The target is the large ribosomal subunit protein bL9 from Ureaplasma urealyticum serovar 10.

Target sequence: MKVILLEDIANLGKKNDIVDVSDGYAKNFLIRQKKAVALTSKSQEVLNKDLAILQAQEQQAILDATLLKDELEQKPLHFFLKTNNLQTFGSISNKQIIDEINKDQKLVIKHMITKPHALGIGEHIVEISLHKKVIAKVNVIVSKE

Starting minibinder: MSEEVEKVYEEYKKIAEEKEKRLDRLIAQGNVEGAERVLDEITYMLASFFRYLRREREAAAAQ

The two are predicted to dock like this:
Amino acid sequence: MKVILLEDIANLGKKNDIVDVSDGYAKNFLIRQKKAVALTSKSQEVLNKDLAILQAQEQQAILDATLLKDELEQKPLHFFLKTNNLQTFGSISNKQIIDEINKDQKLVIKHMITKPHALGIGEHIVEISLHKKVIAKVNVIVSKE
Amino acid sequence: MSEEVEKVYEEYKKIAEEKEKRLDRLIAQGNVEGAERVLDEITYMLASFFRYLRREREAAAAQ
Repeated sequence: MKVILLEDIANLGKKNDIVDVSDGYAKNFLIRQKKAVALTSKSQEVLNKDLAILQAQEQQAILDATLLKDELEQKPLHFFLKTNNLQTFGSISNKQIIDEINKDQKLVIKHMITKPHALGIGEHIVEISLHKKVIAKVNVIVSKE
Repeated sequence: MSEEVEKVYEEYKKIAEEKEKRLDRLIAQGNVEGAERVLDEITYMLASFFRYLRREREAAAAQ
């Protein structure tokens, strides 16, 4: 029989998946334990409404992340490193980049920058994953002090 | 920035830090599915905060 999953179930499917299982497994475990409901015209209608809500929420999150991406890309970050005539002392890390962005109340977290950075003097592009579908390419300028 | 916006920012920051600690634990445990779910929660929450911040900036500009 076909059922709609109410939660993620290992080796079977994710929440809101429609899966075909034996009638005994469905009735005696999944439905009894409230881990699934039988697929009916009513439960399909509820599922379709819930999926439409989730899709609308996803589209809104993408829009919001895109606006944040545009704002971040308009404002290059500036850092300074000490040098002498022969060498540069230190480098700019992911933590420093995040801390600088968040001075303007952006709430970027460390997991949004997946590549390790140790930036020297020059111009750099740092990618920040604001959403699975939205990546900001932030210009970072490191200058001599 | 207004005192109210700063309070909301600090609330979101606190929640994000708590979720980030949970994310770190899930990654250390090798729980990829749990980590992905928490990362999605954080991403959704931060997008919501940025929408709030935009609305506050628009309201301030209208005064």

All structures here are computed models, and every binding outcome is predicted from them rather than measured.

The first trial makes A16L in binder helix 1, where Ala16 has no steady contact with the target. The predicted direction for binding is upward, and the variant becomes the baseline. Leu16 packs on target Leu107, while binder Leu46 gains target Val108 and Leu130. The longer nonpolar side chain probably fills space that alanine leaves open.

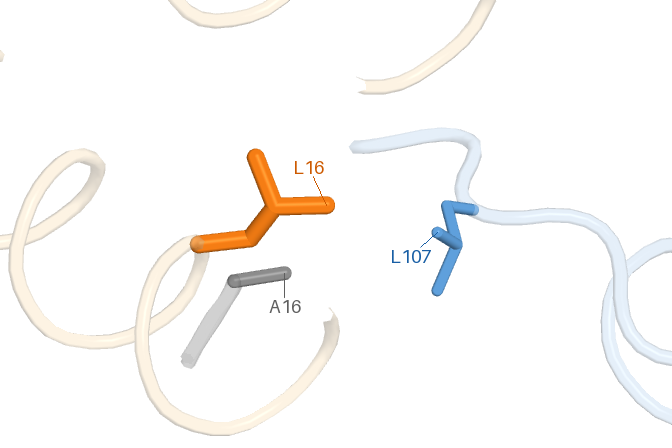
A16L beside target Leu107, with the old side chain gray, the new one orange and target residues blue. In every panel, a dashed line is a polar contact in that particular model; some don't hold up in repeat predictions, and the text doesn't count them.

The next trial pairs Y9W in helix 1 with F49V in helix 2. Both original rings pack on target Gln105 and Leu107. Predicted binding is sharply reduced. The pose shifts, Trp9 trades target Leu107 for Lys106, and Val49 makes no steady contact. Losing both contacts with Leu107 is a plausible cause, though the mutations cannot be judged separately.

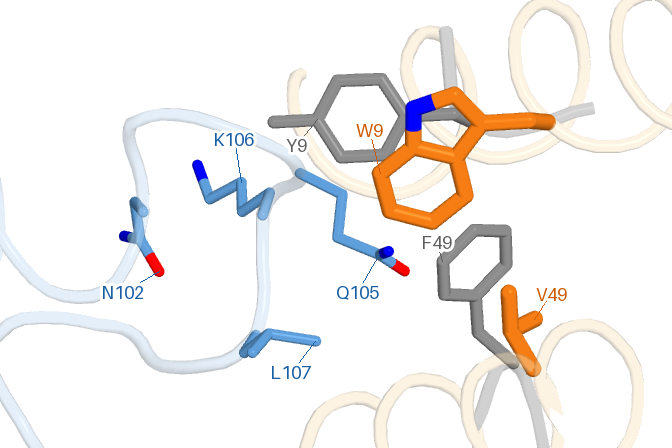
Y9W and F49V with target Asn102, Gln105, Lys106 and Leu107.

F49M alone replaces the ring that lies on target Gln105 and Leu107. Against the baseline, the modelled advantage goes to the baseline by a wide margin. Met49 keeps only Leu107, and binder Thr43 and Leu46 both lose target Leu130. A flexible chain seems a poor substitute for the broad, rigid ring.

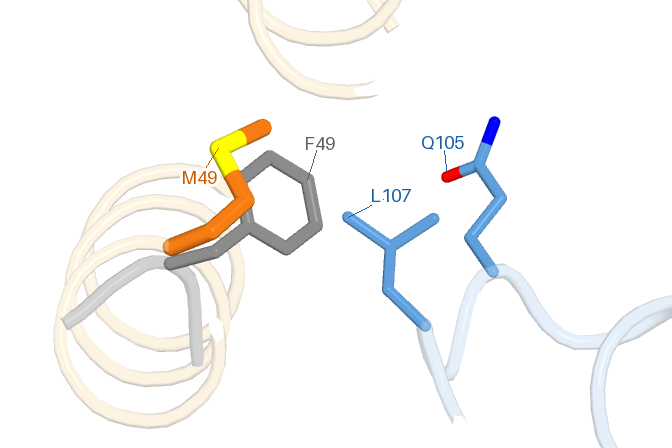
F49M with target Gln105 and Leu107.

M1E changes the binder's N-terminal residue, which rests on target Gln105, and L16R changes the leucine on target Leu107. The predicted verdict is greatly reduced binding. The model cannot place the binder reliably. Putting a charge against Leu107 may be costly, but M1E could contribute too.

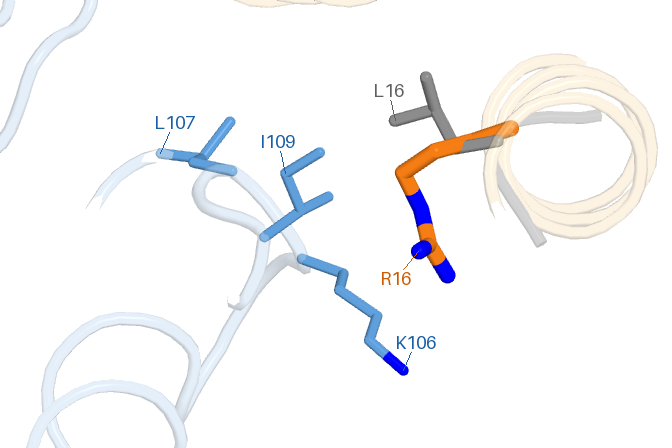
L16R with target Lys106, Leu107 and Ile109.

R54K alters a helix 2 arginine that packs on target Leu67. The computed effect is strongly unfavorable. Lys54 still touches Leu67, although binder Leu46 loses target Val108 and Leu130. The local contacts do not explain so large a drop.

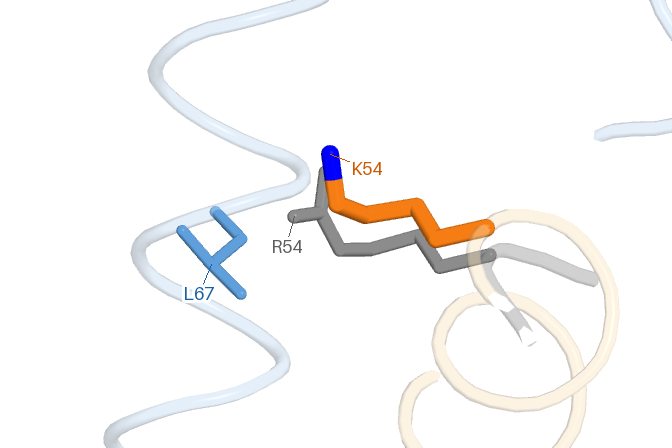
R54K beside target Leu67.

Y9R is then combined with R54K, replacing the binder tyrosine on target Gln105 and Leu107 and the arginine on target Leu67. The variant is predicted to perform far worse than the baseline. Arg9 keeps Gln105 and hydrogen-bonds to the backbone of target Lys106 but loses Leu107, while Lys54 only grazes Leu67. Since R54K alone does badly on this baseline, the effect of Y9R is unclear.

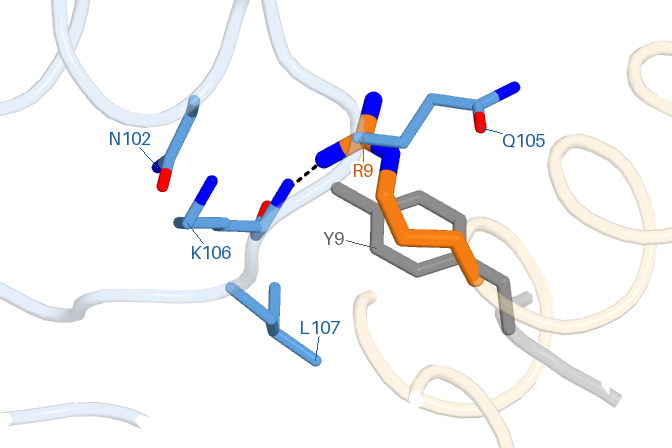
Y9R with target Asn102, Gln105, Lys106 and Leu107.

D24E lengthens a helix 1 aspartate that forms a salt bridge with target Lys110 and a hydrogen bond with target His111. Predicted binding moves downward. Glu24 keeps the salt bridge and packs on both residues, but the hydrogen bond is gone. The shorter side chain probably positions its carboxylate better for His111.

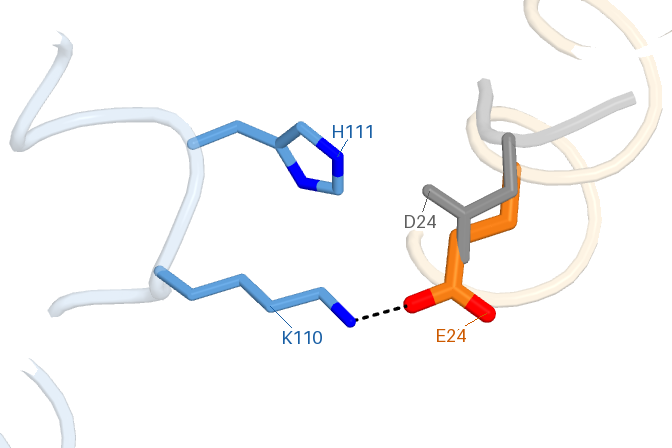
D24E with target Lys110 and His111.

T43Q, Y44R and S48R change helix 2 together. Binder Thr43 packs on target Leu130 and His131, Tyr44 brushes target Gln57 and Ala61, and Ser48 has no steady partner. Predicted binding improves, and all three mutations enter the baseline. In a shifted pose, Gln43 packs on target Met112 and Leu130 and hydrogen-bonds to both the backbone and side chain of target Ser129. Arg44 forms a salt bridge with target Glu58 and packs on Ala61, while Arg48 hardly reaches target Asp64. Binder Glu20 also gains a salt bridge to target Lys106. The new polar pairings likely help, though no single mutation can be credited.

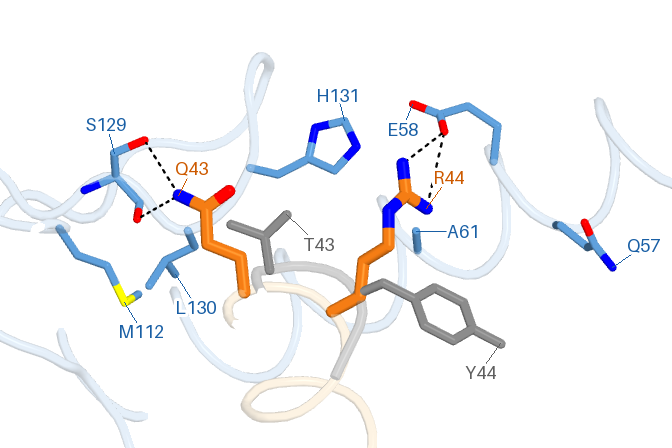
T43Q and Y44R with target Gln57, Glu58, Ala61, Met112, Ser129, Leu130 and His131.

L46N and L53T replace two helix 2 leucines. Leu46 now packs on target Lys106, Leu107, Val108 and Met112, and Leu53 on target Gln105. The predicted advantage lies with the baseline. Asn46 keeps only Leu107, adding a hydrogen bond to its backbone, and Thr53 makes no steady contact. A polar amide may be ill suited to this largely nonpolar patch, but the two effects are not separated.

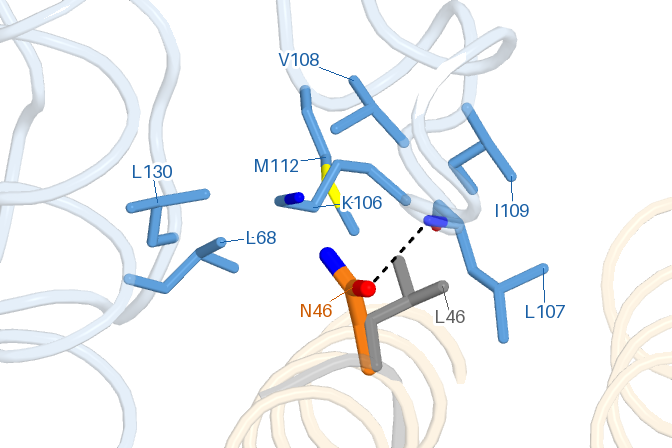
L46N with target Leu68, Lys106, Leu107, Val108, Ile109, Met112 and Leu130.

Y9Q and L53D alter two binder residues that pack on target Gln105, with Tyr9 also hydrogen-bonding to the backbone of target Lys106. The computed verdict is essentially unchanged binding, so the baseline stays. Gln9 has no steady contact, Asp53 just skims Gln105, and binder Ile27 picks up target His111. Both mutated positions appear peripheral in this pose.

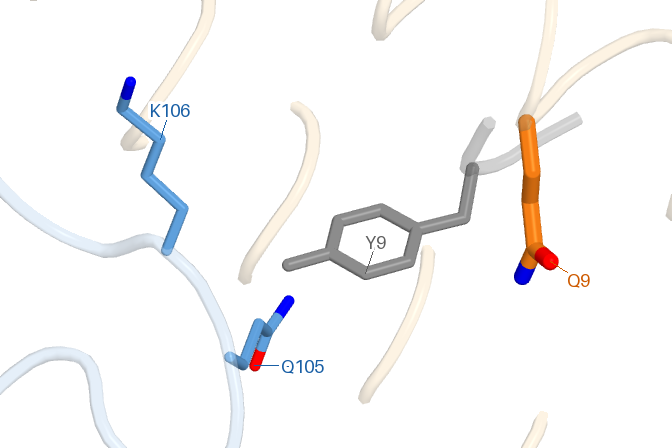
Y9Q with target Gln105 and Lys106.

L23A, D24N and F50E come next. Binder Leu23 packs on target His111, Asp24 hydrogen-bonds to it, and Phe50 sits among target Leu67, Leu68, Glu71 and Leu107. The predicted effect is highly unfavorable. No dependable pose emerges. A carboxylate among three leucines and near Glu71 is a likely problem, although the changes at His111 may also matter.

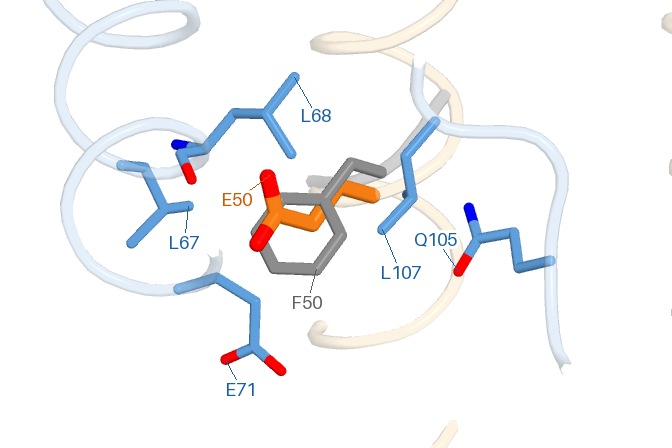
F50E, laid onto the baseline pose, with target Leu67, Leu68, Glu71, Gln105 and Leu107.

L46A is paired with R54K. Binder Leu46 packs on target Lys106, Leu107, Val108 and Met112, while Arg54 now only grazes target Leu67. The variant is predicted to outperform the baseline and replaces it. Ala46 has little contact with Leu107, and Lys54 packs on Leu67. Binder Tyr12 gains a hydrogen bond to the Lys106 backbone, Ile27 reaches target His111, and Phe49 reaches target Gln105. A small nonpolar residue at 46 may let its neighbors settle closer. R54K alone does poorly on the earlier baseline, so its effect seems to depend on context, and neither mutation is isolated here.

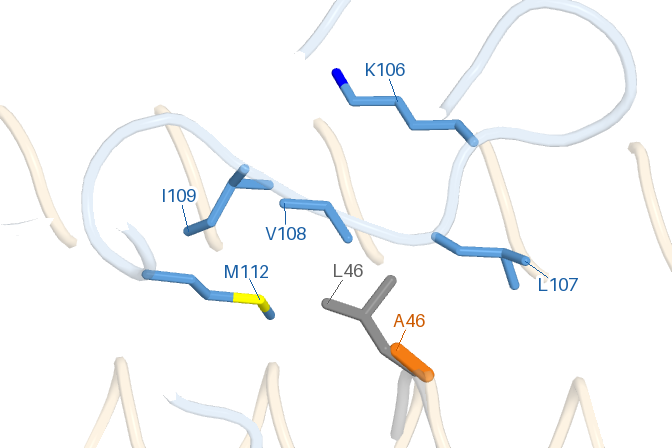
L46A with target Lys106, Leu107, Val108, Ile109 and Met112.

Y12W, A47R and F49L follow. Binder Tyr12 hydrogen-bonds to the backbone of target Lys106, Ala47 packs on target Asp64 and Ala65, and Phe49 covers target Gln105 and Leu107. Predicted binding moves steeply downward. Trp12 has no steady contact, and Leu49 keeps only Leu107. Arg47 retains its packing and hydrogen-bonds to the backbone of target Leu130, but binder Arg44 loses its salt bridge to target Glu58. The result fits the earlier losses of the ring at 49, though any of the three could contribute.

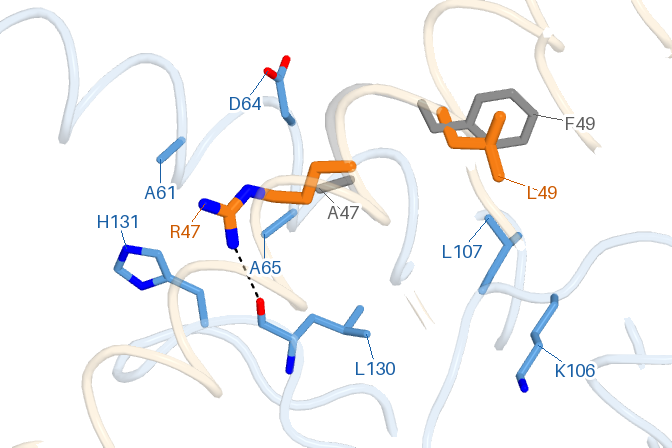
A47R and F49L with target Ala61, Asp64, Ala65, Lys106, Leu107, Leu130 and His131.

I42M changes a helix 2 isoleucine that packs on target Ile109. Modelled binding is about the same, and the baseline is kept. Met42 also packs on Ile109, while several helix 1 contacts move from target Lys106 to Leu107. Either nonpolar side chain seems able to cover this spot.

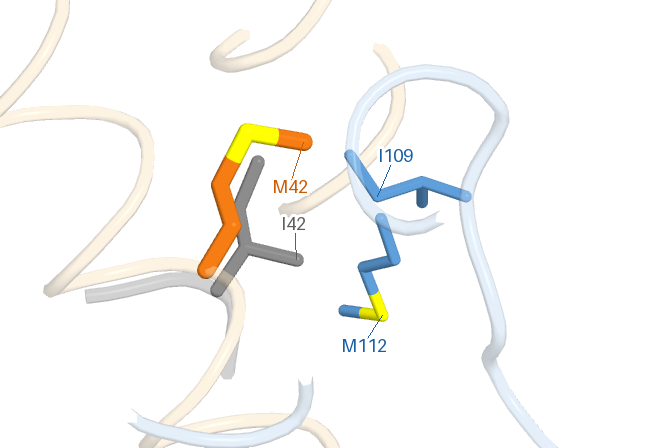
I42M with target Ile109 and Met112.

L23I, R44Y and R57L span both helices. Binder Leu23 packs on target His111, Arg44 pairs with target Glu58 and packs on Ala61, and Arg57 lightly touches target Glu71. The baseline holds a large predicted advantage. The variant has no convincing bound position. Removing two positive charges near target glutamates may be responsible, as may the altered shape at 23.

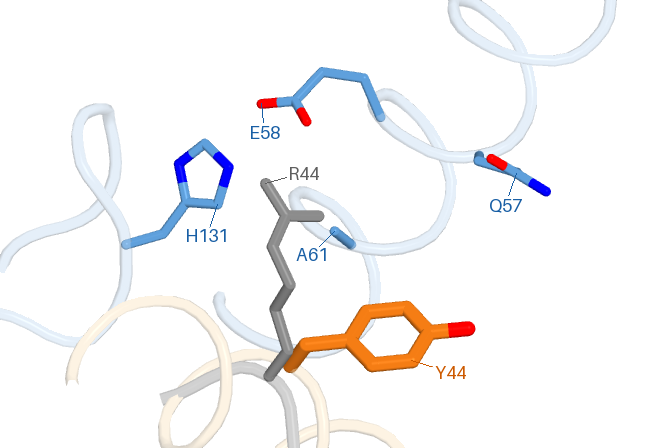
R44Y, laid onto the baseline pose, with target Gln57, Glu58, Ala61 and His131.

E20L and D24S replace two acidic residues on helix 1. Glu20 forms a salt bridge with target Lys106 and packs on target Ile109, while Asp24 pairs with target Lys110 and hydrogen-bonds to His111. The predicted verdict is much weaker binding. The model finds no trustworthy pose, probably because neither new side chain can complement the lysines on this target loop.

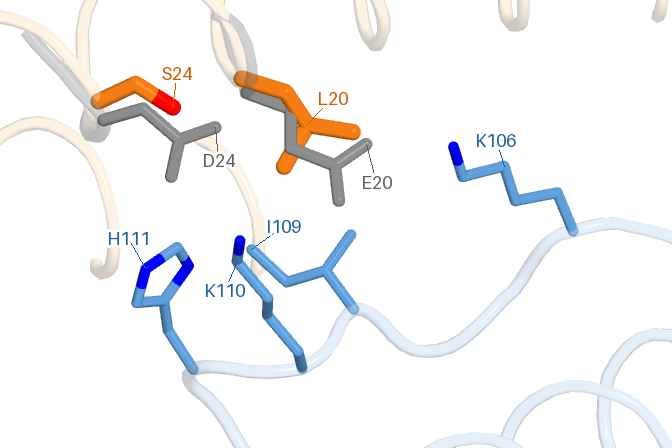
E20L and D24S, laid onto the baseline pose, with target Lys106, Ile109, Lys110 and His111.

The best design carries A16L, T43Q, Y44R, L46A, S48R and R54K. It is predicted to bind far better than the starting design, with a confidently modelled interface.

Final sequence: MSEEVEKVYEEYKKILEEKEKRLDRLIAQGNVEGAERVLDEIQRMAARFFRYLKREREAAAAQ

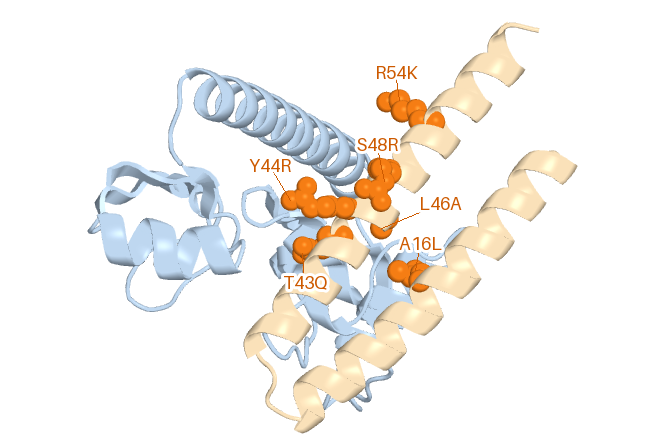
The final complex, with the target pale blue, the binder pale orange and side chains that differ from the start as orange spheres.

The predictions favor a nonpolar core flanked by matched charges. Binder Phe49 covers target Gln105 and Leu107, and every variant lacking that ring fares much worse. Binder Phe50 lies among target Leu67, Leu68 and Leu107, although it is never changed alone. Leucine is favored over alanine at binder position 16, and either isoleucine or methionine serves at 42, against target Ile109. Position 46 can be as small as alanine, at least alongside Lys54.

Around that core, the models favor acidic residues at binder positions 20 and 24, facing target Lys106 and Lys110, with aspartate preferred at 24 and binder Leu23 packed on target His111. On helix 2, the best design has Gln43 hydrogen-bonding to target Ser129, and Arg44 and Arg51 pairing with target Glu58 and Asp64. Binder positions 9 and 53 look tolerant in the later pose.

The predictions argue against losing the ring at 49 or lengthening Asp24. With less certainty, because the mutations come in groups, they also disfavor charges at 16 or 50, a polar residue at 46, and removing the salt bridges at 20, 24 and 44.